The binder, a nanobody, covered a patch of the host attachment protein from Sulfuricurvum where the face of a helix lies beside a strand, with nearby loops and short helical stretches completing the site. The surface mixed aromatic and aliphatic side chains with polar and acidic ones.

Target sequence: MEYNGKYLIVADMGELKCYQVKWIEETDRYHLELQYDLDYIEGRQTPGETLSDGRGRFRHESGDDHGVEHESQQRLIHHIANDISVFLADIPEKSCYLAFPAKHHNELISALSKSAQNALAKNIAADLVKCPVEDLISHF

Starting nanobody: QLQLVESGGGLVQAGGSLRLSCTASGSVYAMGWFRQGPGKEREFVAVISWDGDRAGYVDSVKGRFTISRDNAKNTLYLQMNSLKSEDTAVYYCNAIASDDSKRTYWGKGTRVTVSS

Folding the sequences together gives this model.
């Protein structure tokens, strides 16, 4: 089947989940086997909620310096991209499907290693982290 | 160019333990371990974030292997416990260079053989 043996990565600023797609002949459907997941402390807070903690942890309010928050988001995006790039380092060309929220999608893709970029069959600007696992394939 | 040097491989009996090391010659972001068993394609084993705080593992090694890093020494580790014959492989270190080229680098590998 088209997706059998491929990889599917869904991530946002709070977490990353990596699955391998397996076709199950007995049921004529795909099964997504979770390979690993990562949890990003900084991304667990939504932008409007941070807060309560700086980075510093001092309790954050929405009035923090935009320049500092922007730099922190850029660093996190690069770290997420680097984690993805290690996983994809030995994946065949066009063997992985990736989703990441539209706001930062282009920056994430640009921060991937060359080999990781080559591994992507399709990447979409969507936040699918909360999407039920059985529905993930249909977005690609 | 960035150099990655693995060490710590060897022969060990099933149920035993080994600790692999990988030392980088320069600055790296994420690092990980891969392995290639006899007659198999190279496969992902584990990844660790730049600060050492987050790790991910392939299911077959979860609970048995622990990845860690010491950034002061530019060194990546893989503690392998409860080893099984299917863990027999050449283990490779991989790292993402921190320069603008977004390069990835591989070590030459260290062999682990698990005997029954």
């Amino acid at each position: 089947m088209e997706y059998n043996g491929k990889y599917l990565i869904v991530a946002d600023m709070g977490e990353l989940k990596c699955y391998q797609v397996k076709w199950i002949e007995e049921t004529d459907r795909y099964h997504l086997e979770l390979q690993y997941d990562l949890d990003y402390i900084e991304g667990r807070q939504t932008p409007g909620e941070t807060l309560s903690d700086g980075r510093g942890r001092f309790r954050h309010e929405s009035g923090d310096d935009h320049g500092v928050e922007h730099e922190s988001q850029q660093r996190l995006i690069h770290h997420i991209a680097n984690d993805i790039s290690v996983f994809l380092a030995d994946i065949p060309e066009k063997s992985c499907y990736l989703a990441f929220p539209a706001k930062h999608h282009n920056e994430l893709i640009s921060a991937l290693s060359k080999s990781a970029q080559n591994a992507l069959a399709k990447n979409i600007a969507a936040d699918l982290v909360k999407c039920p696992v059985e529905d993930l394939i249909s977005h690609f | 160019q960035l150099q990655l040097v693995e060490s710590g491989g060897g022969l060990v009996q099933a149920g035993g333990s080994l600790r692999l090391s990988c030392t980088a010659s320069g600055s790296v972001y994420a690092m990980g371990w891969f392995r290639q068993g006899p007659g198999k394609e190279r496969e992902f084993v584990a990844v660790i974030s730049w600060d050492g705080d987050r790790a991910g593992y392939v299911d077959s090694v979860k609970g048995r292997f622990t990845i860690s890093r010491d950034n002061a020494k530019n060194t990546l580790y893989l503690q392998m416990n409860s080893l099984k014959s299917e863990d027999t492989a050449v283990y490779y270190c991989n790292a993402i260079a921190s320069d603008d080229s977004k390069r990835t680098y591989w070590g030459k590998g260290t062999r682990v053989t698990v005997s029954s």

All the structures and binding outcomes here were computed, and none was measured. Residues are numbered sequentially along each chain, without an antibody numbering scheme.

In the starting model, the binder's Phe34, Phe44 and Val47 together covered the target's Tyr36, Val86 and Phe87, while binder Arg42 formed a salt bridge with target Asp90. Each mutant was made from, and compared with, the best design up to that point, which I call the template.

With N94F, the binder was predicted to grip the target far worse. Its Asn94 had only grazed target Val86 and Ala89, and with phenylalanine there the complex could not be placed reliably. The ring may have needed more room than that gap offered. The starting design remained the template.

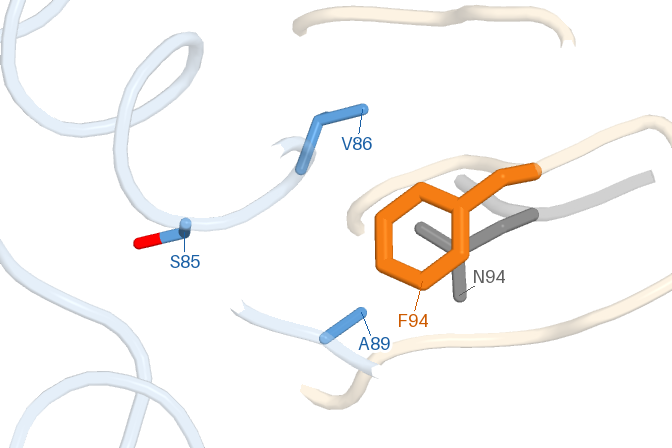
N94F is shown with the old side chain in gray, the new one in orange, and target Ser85, Val86 and Ala89 in blue. Dashes in these pictures mark polar contacts in a single prediction; the text follows the consensus of the predictions, so the two can differ.

G56Y made the modelled binding much weaker. Binder Gly56 had lain just within reach of Tyr36 and Leu38 on the target's strand, and the mutant had no convincing docked position. I suspect that the absence of a side chain allowed that close approach.

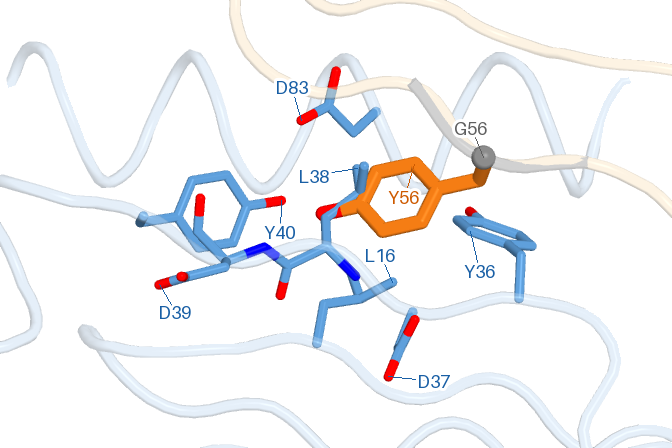
G56Y is laid onto the template's pose, near target Tyr36, Asp37 and Leu38.

For the I96M mutant, the expected binding was stronger than the template's. Binder Ile96 had rested against target Ser85 and Val86, whereas methionine lay against Asn82 and Ser113. Its longer, unbranched side chain probably suited the span between the helix and the neighbouring loop. This mutant became the template.

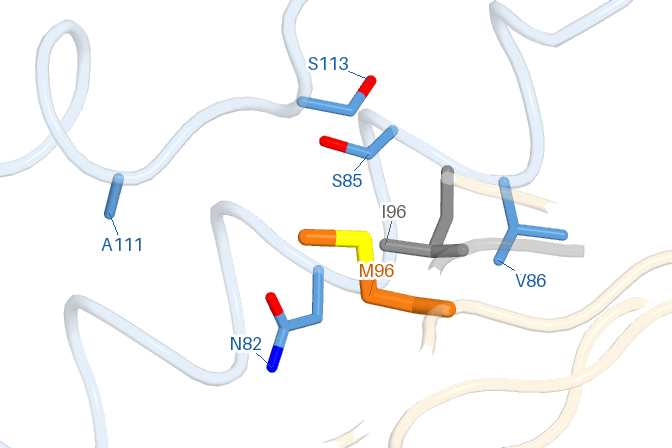
I96M is shown among target Asn82, Ser85, Val86 and Ser113.

With G56Y+K102P, the predicted grip was far poorer, and no reliable complex emerged. Binder Gly56 had skimmed the target's strand, while Lys102 had hydrogen-bonded to the backbone of target Ser110 and shared a main-chain hydrogen bond with target Lys114. Proline, which lacks an amide hydrogen, could have upset that arrangement, but G56Y had been damaging alone, so the proline's share was unknown.

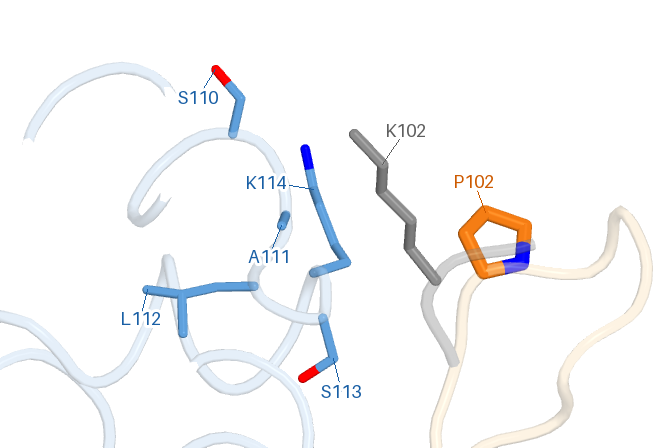
K102P is laid onto the template's pose, beside target Ser110 through Lys114.

M96H weakened the computed binding greatly. The binder's methionine had touched target Asn82 and Ser113, and histidine left no trustworthy pose to inspect. A rigid, polar ring was presumably a poor substitute for a flexible, nonpolar chain here.

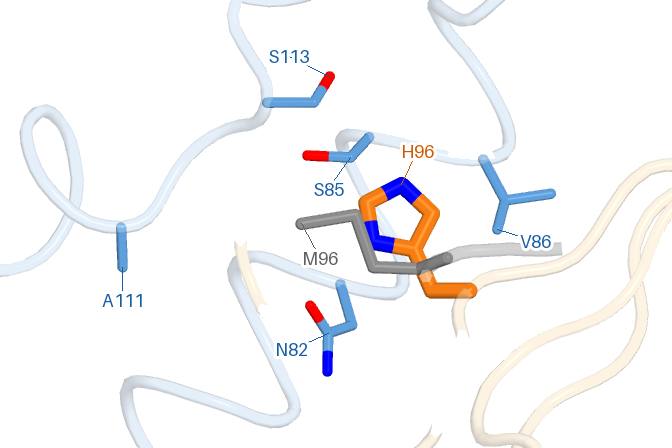
M96H appears with target Asn82, Ser85, Val86 and Ser113.

For N94F, now on the template carrying Met96, binding was expected to be much weaker. Binder Asn94 had again made only glancing contact with target Val86 and Ala89, and again the mutant could not be docked with confidence. Changing nearby position 96 had apparently made the ring no easier to accommodate.

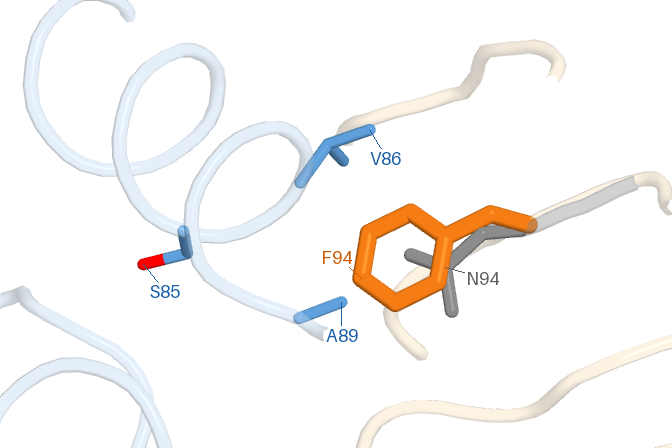
N94F is superposed on the template's pose, next to target Ser85, Val86 and Ala89.

With W50Y+M96N, the binder's modelled hold was far worse, and its placement became uncertain. Binder Trp50 had both leaned on target His79 and hydrogen-bonded to it, while Met96 had spanned target Asn82 and Ser113. Both new side chains were smaller and may have missed those partners, though the two effects could not be separated.

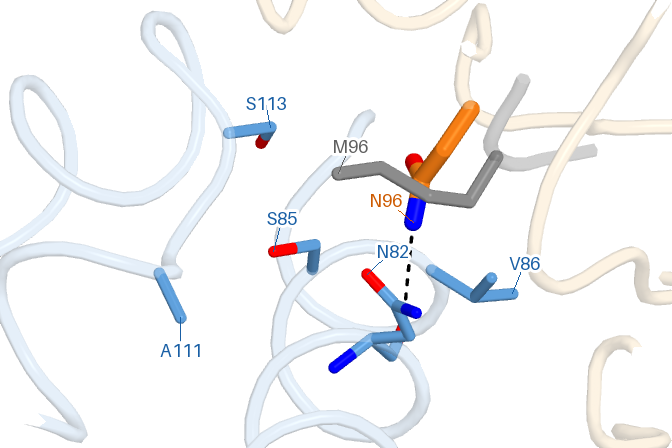
M96N is drawn with target Asn82, Ser85, Val86 and Ser113.

W50R+T104V made the predicted binding much weaker. Binder Arg50 scarcely reached target His79, losing the tryptophan's hydrogen bond and close packing. Binder Val104 kept the threonine's contact with target Ser85 and added Ala89, and binder Asn94 gained a hydrogen bond to the backbone of target Val86. The loss at His79 plausibly outweighed these gains, although neither replacement was tried alone.

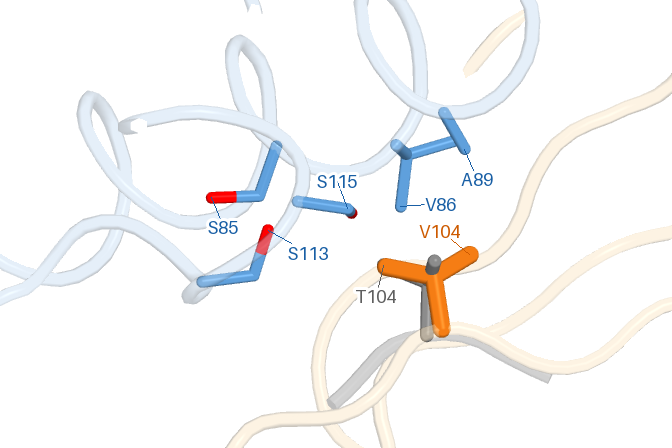
T104V is shown near target Ser85, Val86 and Ala89.

For V28T+R54V, the expectation was stronger binding than the template's. Binder position 28 made no persistent target contact as either residue. In the template, binder Arg54 had lain against target Tyr40, and valine kept that contact while adding Leu38. A compact hydrophobic group on this nonpolar patch seemed the likelier explanation, but an indirect contribution from Thr28 could not be excluded. Both replacements joined Met96 in the template.

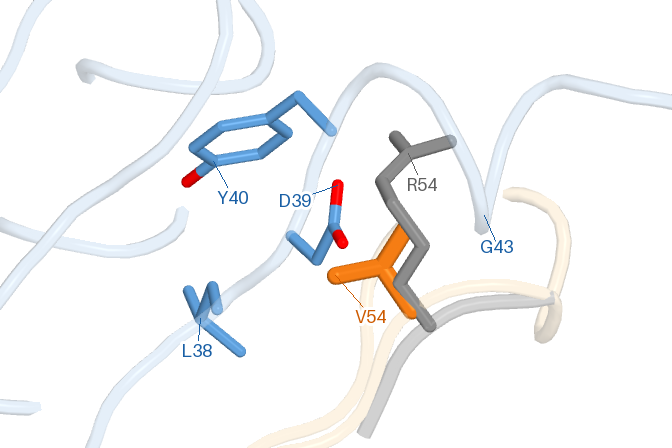
R54V is shown beside target Leu38, Asp39 and Tyr40.

With V54T, the binder was computed to grip less well. Threonine still touched target Leu38 and Tyr40, but binder Ala30 lost its contact with target Asp83. Since threonine has nearly the shape of valine, the cost probably came from putting a hydroxyl where a methyl had faced a nonpolar patch. The template kept Val54.

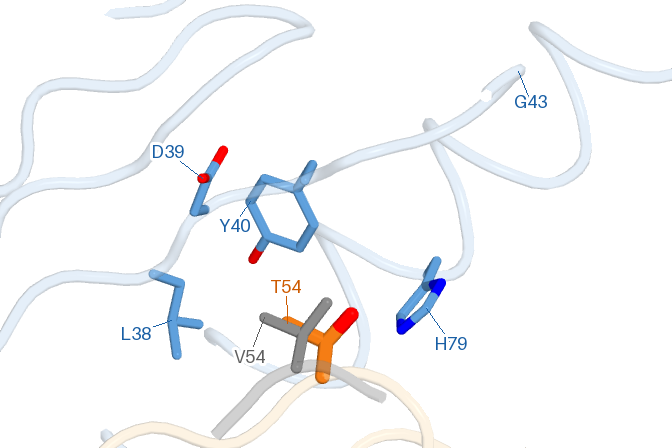
V54T appears with target Leu38, Asp39 and Tyr40.

W50S sharply weakened the predicted binding. Serine only brushed target His79 and Asn82, giving up the tryptophan's packing and hydrogen bond with the histidine. Its hydroxyl could form such a bond in principle, but was probably held too close to the binder's backbone to reach.

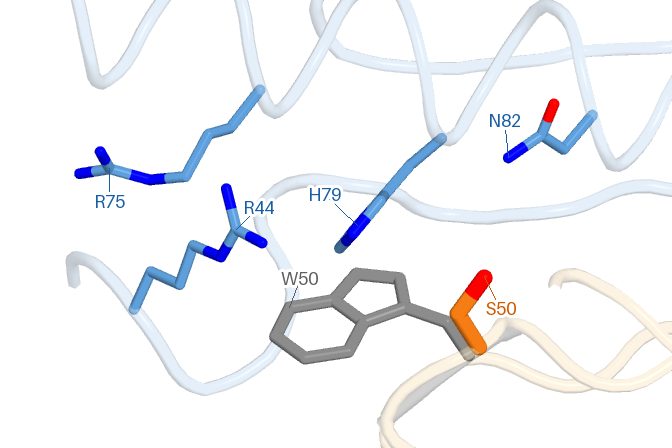
W50S is drawn with target Arg44, Arg75, His79 and Asn82.

For the A30V mutant, expected binding fell far below the template's, with no dependable pose. Binder Ala30 had nestled against Asn82, Asp83 and Val86 on the target's helix. That space was likely already filled, leaving no room for two more methyl groups.

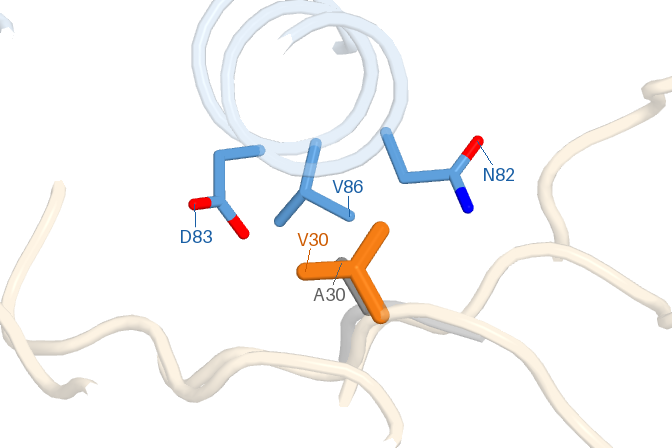
A30V is shown against target Asn82, Asp83 and Val86.

With S49T+D51G, the modelled grip was much worse, and the binder had no well-defined position. Its Ser49 and Asp51 had made only marginal contact with target Asp83 and Arg44, respectively, so the contacts did not explain a loss this large. The shape of the binder's loop around Trp50 may have changed.

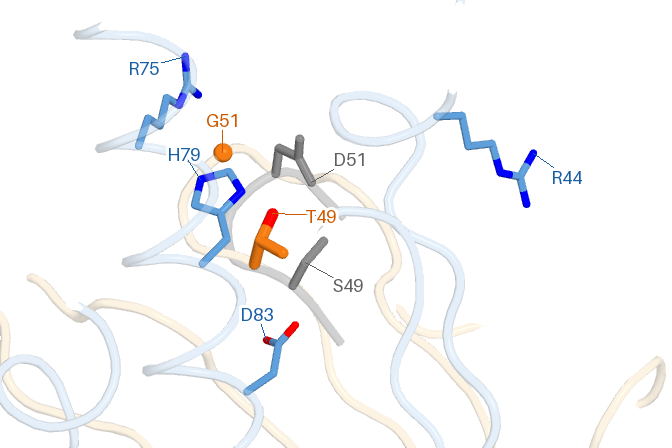
S49T+D51G is shown with target Arg44, Arg75, His79 and Asp83.

G32N+D53E made the computed binding far weaker and left no credible complex. Binder Gly32 had lightly touched target Val86, and binder Asp53 had just reached target Gly43. Asparagine might have crowded the middle of the interface, but either replacement could have been responsible.

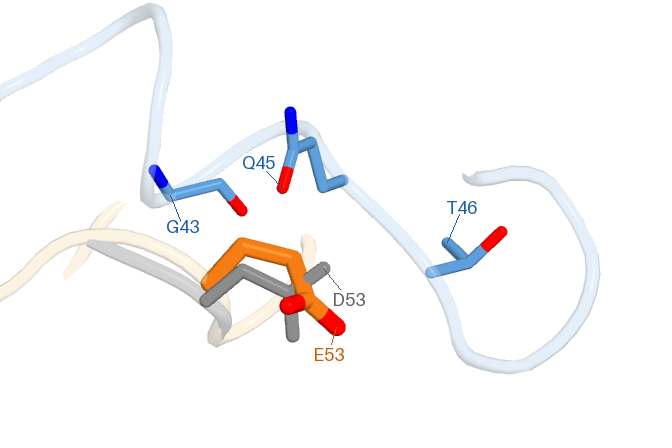
D53E is laid onto the template's pose, near target Gly43, Gln45 and Thr46.

For the W50E mutant, binding was expected to be stronger than the template's. Glutamate kept both the hydrogen bond and the close contact with target His79, so an aromatic ring was evidently unnecessary. Those unchanged contacts did not explain the gain. A negative charge may have suited a site with target Arg44 and Arg75 nearby, which would also fit the poor showing of the mutant carrying Arg50. This replacement was kept.

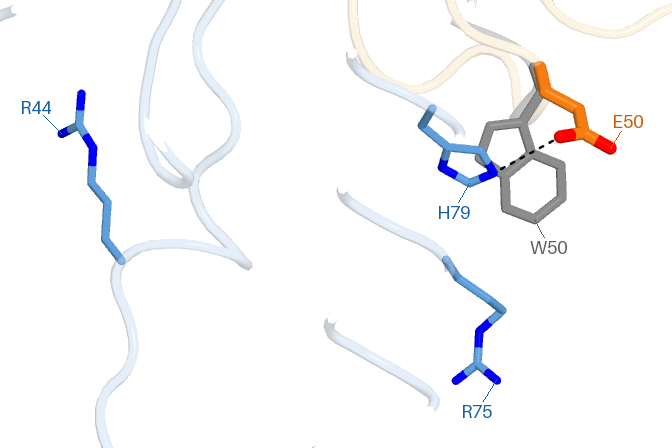
W50E is shown with target Arg44, Arg75 and His79.

The best design overall carried V28T+W50E+R54V+I96M. It was predicted to bind far better than the starting nanobody, and its interface was modelled with confidence.

Final nanobody: QLQLVESGGGLVQAGGSLRLSCTASGSTYAMGWFRQGPGKEREFVAVISEDGDVAGYVDSVKGRFTISRDNAKNTLYLQMNSLKSEDTAVYYCNAMASDDSKRTYWGKGTRVTVSS

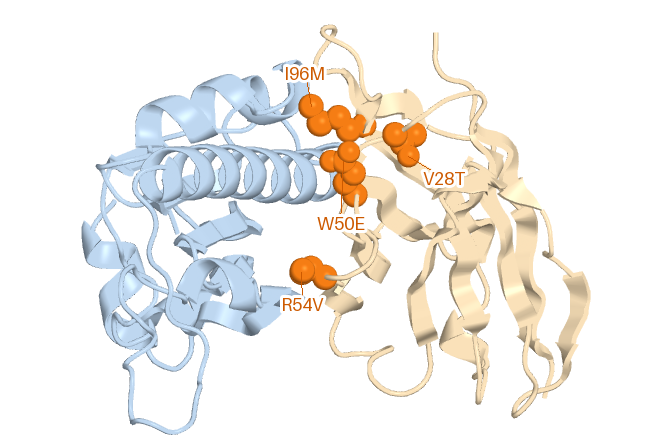
The whole final complex is shown with the target in pale blue, the binder in pale orange, and the side chains that differ from the start as orange spheres.

Taken together, the predictions favored a binder that covered the target's Tyr36, Leu38, Val86 and Phe87 with hydrophobic side chains, here Phe34, Phe44 and Val47. Around them, binder Tyr29 rested on target Asn82, and binder Trp106 on target Ala89 and Asp90. The binder's Arg42 and Lys62 formed salt bridges with target Asp90 and Asp37, and its Lys102 bonded to the target's backbone. None of these positions was varied alone, so their importance was inferred from the model.

Among the varied binder positions, the predictions favored a flexible methionine at 96 between target Asn82 and Ser113, a compact nonpolar residue at 54 against target Leu38 and Tyr40, and a side chain at 50 able to reach and hydrogen-bond with target His79, glutamate being the best tried. They argued against serine at 50, threonine at 54 and histidine at 96, and against added bulk at the binder's Ala30, Gly56 and Asn94, where the target appeared to leave little spare room.